Substitutions in an antibody Fv against a bacterial plasmid stabilization system protein

Target: MKWEIIYHKDVDDDLKSVGPSAAKRIIHTINKKLTCEPEKFGVPLSHNLKDFQKLRIGDFRLVYQVFQKKVIVFVLAVGPRRDKEIYRSASDRL

Starting Fv: VH: EVQLVESGGGLVQPGGSLRLSCAASGFTFSSNAMHWVRQAPGKGLEWVASISRSGRYTYYADSVKGRFTISADTSKNTAYLQMNSLRAEDTAVYYCARLKELTLDYWGQGTLVTVSS VL: DIQMTQSPSSLSASVGDRVTITCRASQRVTNSQLYAWYQQKPGKAPKLLIYSASSLQSGVPSRFSGSRSGTDFTLTISSLQPEDFATYYCQQNNKFPLFTFGQGTKVEIK

Predicted structure:
């Protein structure tokens, strides 16, 4: 089963901000891990990001949701791991 | 018994302004972004604007960017579309629609905006 | 900047006929299942019929079905009924929350 990846519009700017080398690695990881077994690799989030998961990719973090019935992975945000604001800003995008 | 009721449409001259309202009732808001979609007479559907469920993020079609502003008042369960610098090509029925699970699953009945000299 | 082109722009068919409407994206759109079909009757708001390319919305008759083949997305009405007089719109959302609609297909009964 191959999952479709949908990006929030603001992820374009997130990926620009991390730089082209990091952006390529992040996209590669999404296509490798999340298109096949999206629920296996993430850690669940809570509160205002209930139903979302986080995934560490080197020095960066991906915030995404799995829609099992639709066979879709919705990528909401990407940012540096040390960015304490990422969950607040990601939640605001919903 | 979900309802979305648009209001505030009417006749306005080019360069004028109108404010549309979309009042929601009959459902529990928990995670619902709201959208405006318009339809010119005899034409197809055109997405206009979106507002996130928190009200903090807004998105616009290029055709209206800088002239239209979407907002929401959660205490009144109402979304708004402020339309400034109106042009003849803005003449349309304006629908609000709710977003649920990435889909526009319910639409209001629309309000007509006519921009004419 | 994906545009959706529907064909035909209009059609005329008899009650009981099988009707097929096609929607094609202007660019190759892969890995996206956020295609939907809407029905709009004269003087009424659009109504969601099909979401995620092929999933039937609750309360929609089973004669409606959706499918995907490459960049082509198809709505089929297996046996056209008098109440199916309407204009049908496809919709794509490759980058949430932006939405793009096709230009519509008007279905008339002979």
């Amino acid at each position: 089963m191959k999952w479709e990846i949908i990006y929030h519009k603001d992820v374009d700017d997130d990926l620009k901000s991390v730089g082209p080398s990091a952006a390529k690695r992040i996209i590669h990881t999404i296509n490798k891990k999340l298109t096949c077994e999206p629920e296996k690799f993430g850690v669940p989030l809570s509160h205002n990001l209930k139903d979302f998961q986080k995934l560490r990719i080197g020095d960066f973090r991906l915030v995404y949701q799995v829609f099992q019935k639709k066979v879709i992975v919705f990528v909401l945000a990407v940012g540096p791991r040390r960015d304490k604001e990422i969950y607040r800003s990601a939640s605001d995008r919903l | 018994e979900v309802q979305l009721v648009e209001s505030g449409g009417g006749l306005v001259q080019p360069g004028g302004s109108l404010r549309l309202s979309c009042a929601a009732s009959g459902f529990t808001f928990s995670s619902n972004a709201m959208h405006w979609v318009r339809q010119a007479p005899g034409k197809g559907l055109e997405w206009v604007a979106s507002i996130s469920r928190s009200g903090r993020y807004t998105y616009y079609a290029d055709s209206v960017k800088g002239r239209f502003t979407i907002s929401a008042d959660t205490s009144k369960n109402t979304a708004y579309l402020q339309m400034n610098s109106l042009r003849a090509e803005d003449t349309a029925v304006y629908y609000c629609a709710r977003l649920k699970e990435l889909t526009l699953d319910y639409w209001g009945q629309g309000t007509l905006v006519t921009v004419s000299s | 900047d994906i545009q959706m082109t529907q064909s035909p722009s209009s059609l005329s068919a008899s009650v009981g006929d099988r009707v097929t409407i096609t929607c094609r994206a202007s660019q190759r759109v892969t890995n996206s299942q956020l295609y939907a079909w809407y029905q709009q009757k004269p003087g009424k708001a659009p109504k969601l019929l099909i979401y995620s390319a092929s999933s039937l919305q609750s309360g929609v008759p089973s004669r409606f079905s959706g499918s995907r083949s490459g960049t082509d997305f198809t709505l089929t009405i297996s046996s056209l009924q008098p109440e199916d007089f309407a204009t049908y719109y496809c919709q794509q959302n490759n980058k949430f929350p932006l939405f793009t609609f096709g230009q519509g297909t008007k279905v008339e009964i002979k």

The site spans the target's strand residues Glu4 to His8, Phe67, Ile72 and Phe74, helical residues including Lys9, Asp10, Asp12, Lys70, Asp92 and Arg93, and loop residues Asn48 and Leu94. Antibody positions are marked HC (heavy chain) or LC (light chain) and numbered sequentially along each chain; unmarked residues are the target's. All structures and outcomes here are computed, and none has been confirmed by experiment. Each candidate is built on the working design, the best so far, and compared with it.

LC N31V/L98K changes LC Asn31, which grazes Glu4, Ile5 and Ile6, and LC Leu98, which rests against Lys9. The prediction is worse than for the starting Fv, and no reliable pose emerges. A lysine beside Lys9 could be repelled, though either substitution may be responsible.

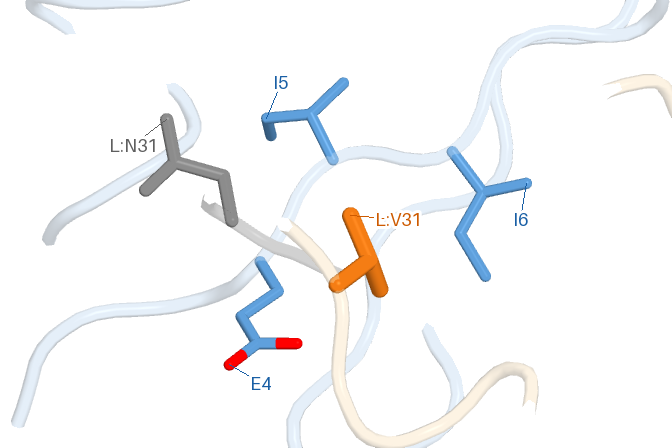
LC N31V with Glu4, Ile5 and Ile6, showing the old side chain in gray, the new one in orange and target residues in blue. Only one of the repeated predictions is pictured each time, with dashes for its possible hydrogen bonds; some don't hold up in repeat predictions, and the text doesn't count them.

HC L102D replaces a CDR-H3 leucine lying against Phe67. It leaves the Fv a weaker predicted binder, with no dependable pose. Aspartate is short and costly to strip of water, so it probably makes a poor partner for an aromatic ring.

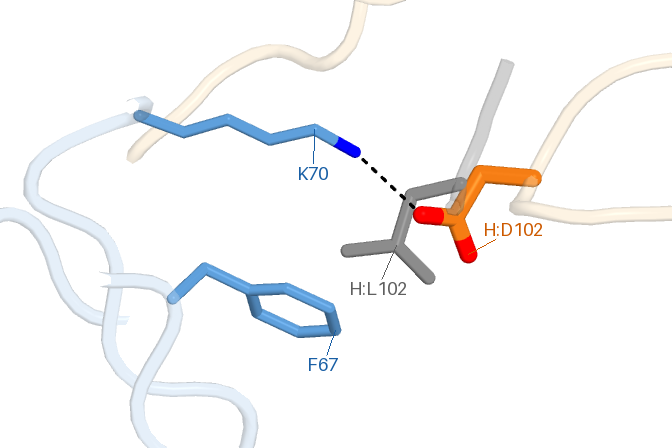
HC L102D with Phe67 and Lys70.

HC Y57L changes a CDR-H2 tyrosine packed against Asp92 and Arg93. Modelled binding rises, and this becomes the working design. Leucine keeps the same partners, while across the interface LC Ser32 gains packing and a backbone hydrogen bond with Ile5. Perhaps a smaller side chain lets the Fv settle more closely.

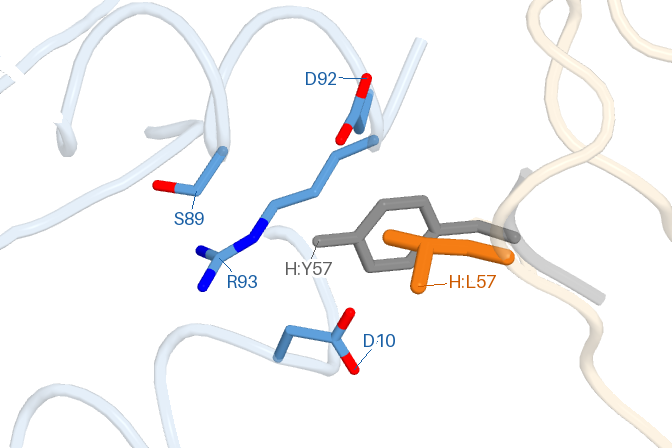
HC Y57L with Asp10, Ser89, Asp92 and Arg93.

HC R53T removes an arginine that hydrogen-bonds to the Asn48 backbone and meets Leu94 through packing and a backbone-to-backbone bond. The prediction is about level with the working design, which stays. Threonine preserves the Leu94 contacts and adds a hydrogen bond to that residue's backbone, possibly offsetting the loss of Asn48. Elsewhere, HC Glu101 gains packing on Lys70 and LC Ser32 lets go of Ile5.

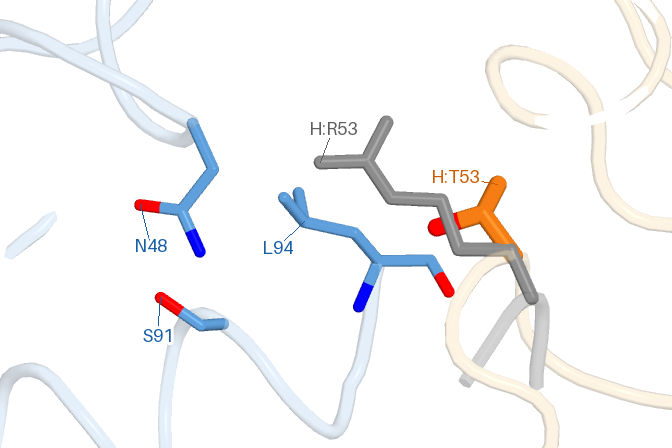
HC R53T with Asn48, Ser91 and Leu94.

HC S52V/R53Y changes that arginine together with HC Ser52, which hydrogen-bonds to the Asp92 backbone. The pair leaves a far weaker predicted binder, without a credible pose. Valine has no hydroxyl to make the serine's bond, and tyrosine may fit badly beside Leu94, but their effects cannot be separated.

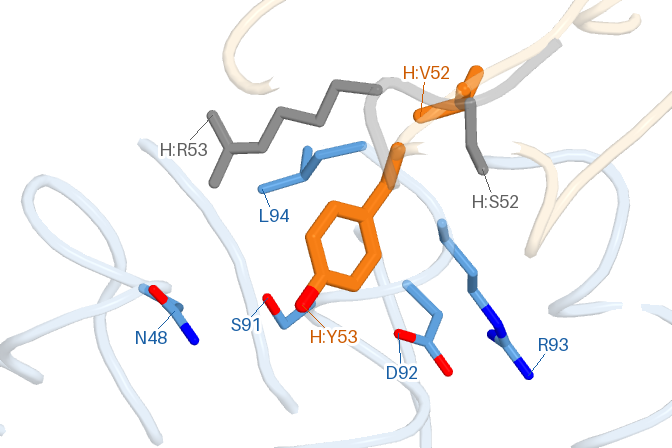
HC S52V/R53Y laid onto the earlier pose, with Asn48, Asp92, Arg93 and Leu94.

HC E101P/L102R alters neighbouring CDR-H3 residues. HC Glu101 touches Phe67 and holds Lys70 through a salt bridge and a backbone hydrogen bond, while HC Leu102 lies on Phe67 and Phe74. Modelled binding drops sharply, and the pose is uncertain. Proline removes the acid and constrains the loop, and arginine brings charge to a hydrophobic patch; either could be damaging.

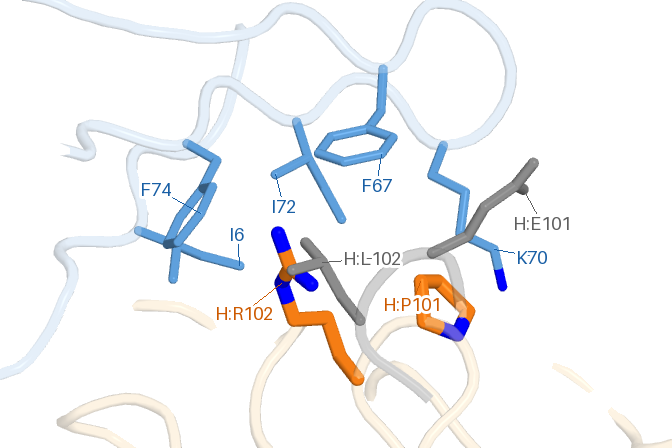
HC E101P/L102R with Ile6, Phe67, Lys70, Ile72 and Phe74.

LC N94Q/F96Y falls in CDR-L3. LC Asn94 has no lasting target contact, whereas LC Phe96 pairs its backbone with Tyr7 and Lys9 and packs against His8 and Phe74. The prediction improves, and both substitutions carry forward. Tyrosine keeps all those interactions and glutamine still makes no lasting contact, while LC Ser32 loses packing on Ile6 and LC Pro97 on His8. These contacts do not explain the gain.

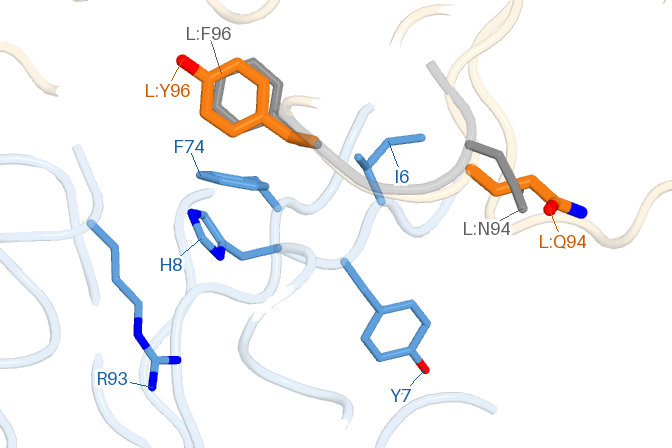
LC N94Q/F96Y with Ile6, Tyr7, His8, Phe74 and Arg93.

HC S52L/LC Q33K replaces the serine bonded to the Asp92 backbone and a glutamine that only brushes Glu4 and Ile6. The Fv comes out a much weaker predicted binder and cannot be placed reliably. As with valine, a hydrophobic residue at HC 52 accompanies a large drop, suggesting that the small hydroxyl side chain matters, although neither change was made alone.

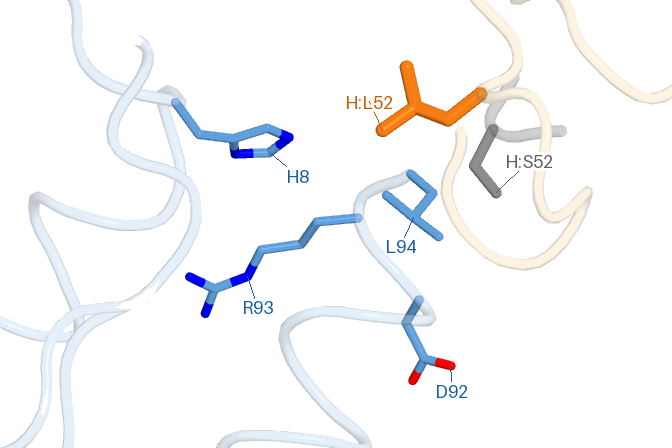
HC S52L with His8, Asp92, Arg93 and Leu94.

LC S52L/L98W changes the light chain's own Ser52, in faint contact with Lys70 and Ile72, and LC Leu98 beside Lys9. Computed binding falls steeply. Yet leucine now packs against Lys70 and Ile72, tryptophan stays on Lys9, and HC Tyr59 also reaches Lys9. The extra bulk may strain the fit at either position, though the contacts show no clear cause.

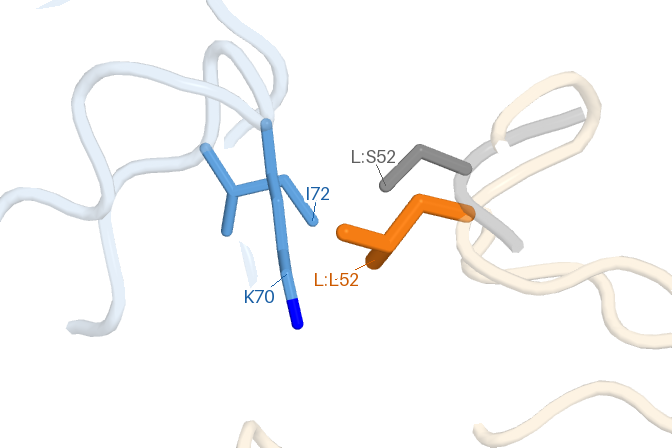
LC S52L with Lys70 and Ile72.

LC K95L replaces a lysine that lies along Lys9 and Asp12 and forms a salt bridge with the latter. It is predicted to do worse than the working design. Leucine retains only the Lys9 packing. HC Tyr59 picks up Lys9 and HC Leu102 picks up Ile6, but these apparently do not repay the lost charge pair.

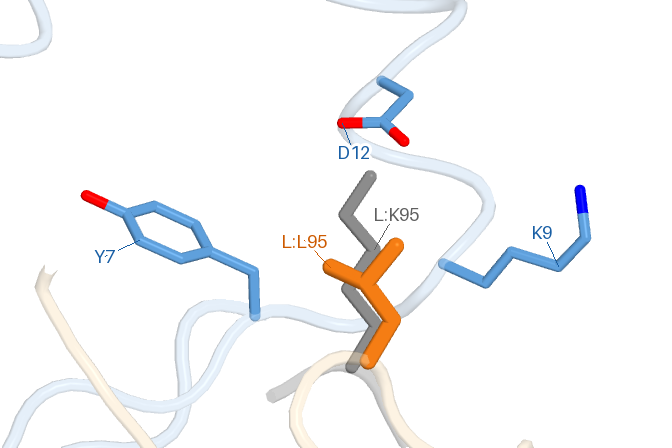
LC K95L with Tyr7, Lys9 and Asp12.

HC E101Y changes the glutamate that, in the working design, packs against Phe67 and Lys70. The result is a weaker predicted binder. Tyrosine touches the same residues, and the extra Lys9 and Ile6 contacts reappear, but HC Arg53 loses its bond to Asn48. An acid probably complements Lys70 better than a neutral ring does, even without a persistent salt bridge.

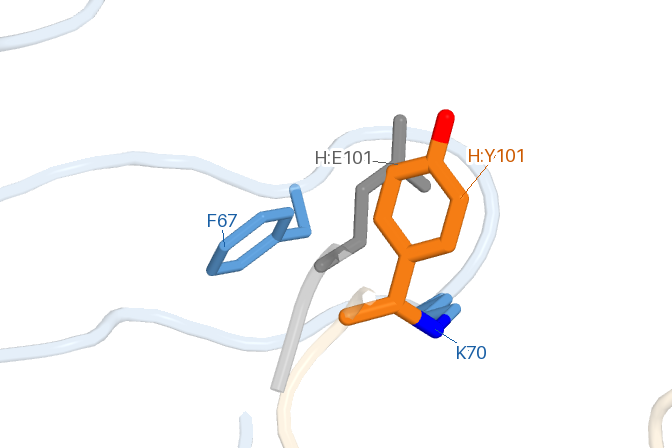
HC E101Y with Phe67 and Lys70.

HC L57Y/LC Q33E restores tyrosine where leucine meets Asp92 and Arg93, and puts an acid in place of the glutamine skimming Glu4 and Ile6. Modelled binding declines. Both positions keep their partners, HC Ser54 gains a bond to the Asp92 backbone, and the extra Lys9 and Ile6 contacts recur. The decline fits the earlier preference for leucine at HC 57, though repulsion from Glu4 could contribute.

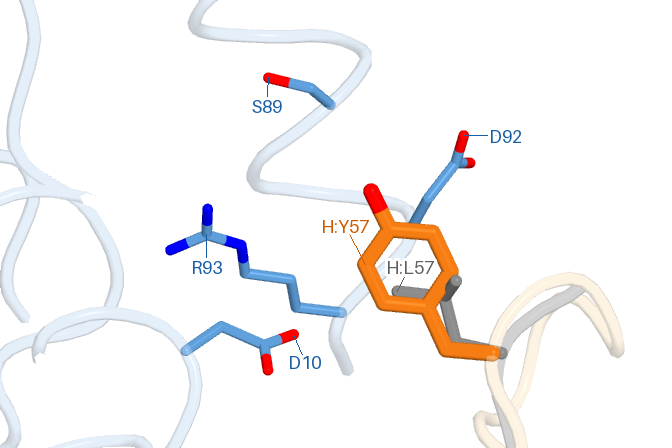
HC L57Y with Asp10, Ser89, Asp92 and Arg93.

LC Q33Y changes only that glutamine near Glu4 and Ile6. The prediction is essentially unchanged, so the working design stands. Tyrosine just grazes Glu4, and LC Ser32 gains a hydrogen bond to that glutamate. The position seems peripheral enough to accept a ring without profiting from it.

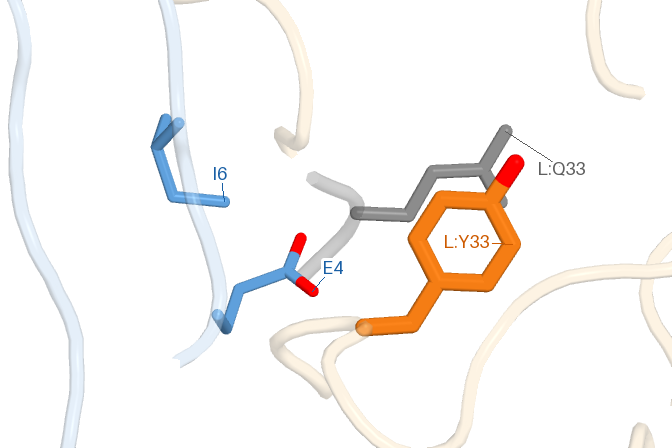
LC Q33Y with Glu4 and Ile6.

LC N31D/Y51D changes LC Asn31, loosely touching Glu4, Ile5 and the target's own Asn31, and framework residue LC Tyr51, which leans on Lys70. This gives a stronger predicted binder and becomes the working design. LC Asp31 makes no lasting contact, while LC Asp51 keeps the Lys70 packing and adds a salt bridge. That charge pair is the likeliest reason, although neither substitution is tested alone.

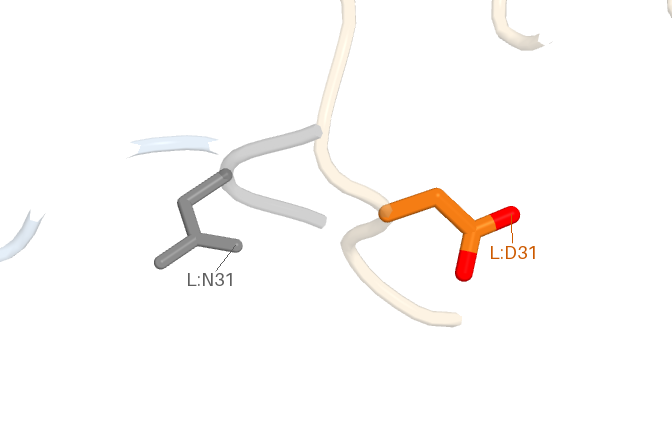
LC N31D with the old binder laid onto the new pose and no target residue close enough to draw.

HC L57F/LC S52E replaces the leucine against Asp92 and Arg93 and the serine at the fringe of Lys70 and Ile72. Predicted binding drops a long way. Phenylalanine keeps the leucine's partners, and glutamate finds no stable contact despite the nearby lysine. A ring at HC 57 and a larger residue at LC 52 have each appeared in weaker candidates, so either may be at fault.

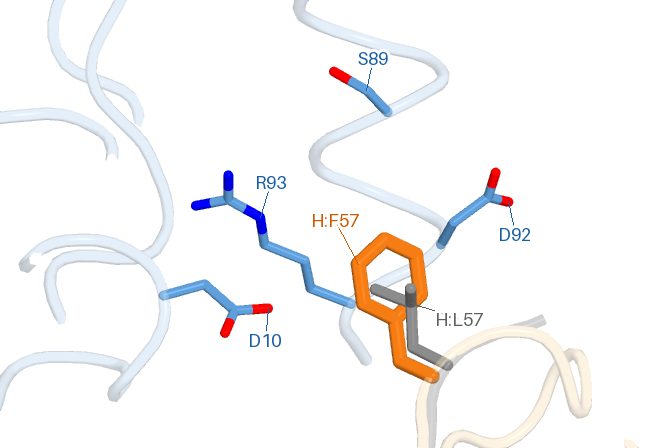
HC L57F with Asp10, Ser89, Asp92 and Arg93.

The best design overall carries HC Y57L and LC N31D/Y51D/N94Q/F96Y. It is predicted to bind far better than the starting Fv, with a confidently modelled interface.

Final Fv: VH: EVQLVESGGGLVQPGGSLRLSCAASGFTFSSNAMHWVRQAPGKGLEWVASISRSGRLTYYADSVKGRFTISADTSKNTAYLQMNSLRAEDTAVYYCARLKELTLDYWGQGTLVTVSS VL: DIQMTQSPSSLSASVGDRVTITCRASQRVTDSQLYAWYQQKPGKAPKLLIDSASSLQSGVPSRFSGSRSGTDFTLTISSLQPEDFATYYCQQNQKYPLFTFGQGTKVEIK

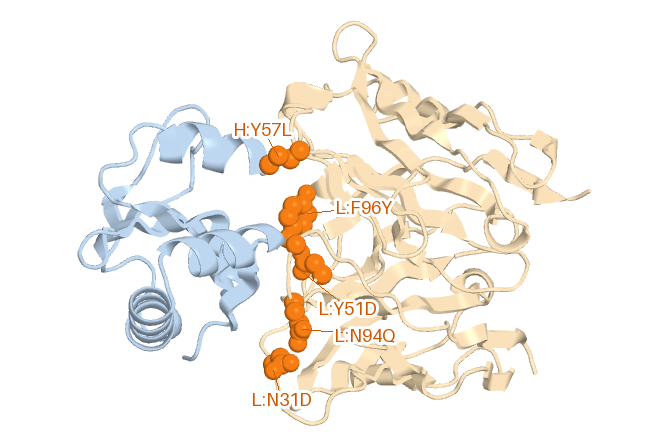
The whole final complex, with the target in pale blue, the Fv in pale orange and the substituted side chains as orange spheres.

For this target, the predictions favor a hydrophobic centre flanked by matched charges. HC 102 suits leucine against Phe67 and Phe74, and LC 96 carries an aromatic side chain on His8 and Phe74 while its backbone pairs with Tyr7 and Lys9. Around them, the model prefers lysine at LC 95 for Asp12 and acids near Lys70, at HC 101 and probably LC 51. HC Arg56 with Asp92, LC Arg68 with Glu4 and HC Tyr59 with Asp10 also remain in the final interface, though none is tested by substitution.

At the target's C-terminal end, the predictions favor leucine at HC 57 and probably serine at HC 52, while HC 53 accepts arginine or threonine against Leu94. They argue against charge at HC 102, tyrosine at HC 57, and neutral replacements at LC 95 or HC 101. On weaker evidence from paired substitutions, they also discourage enlarging either Ser52 or replacing LC Leu98 with lysine or tryptophan.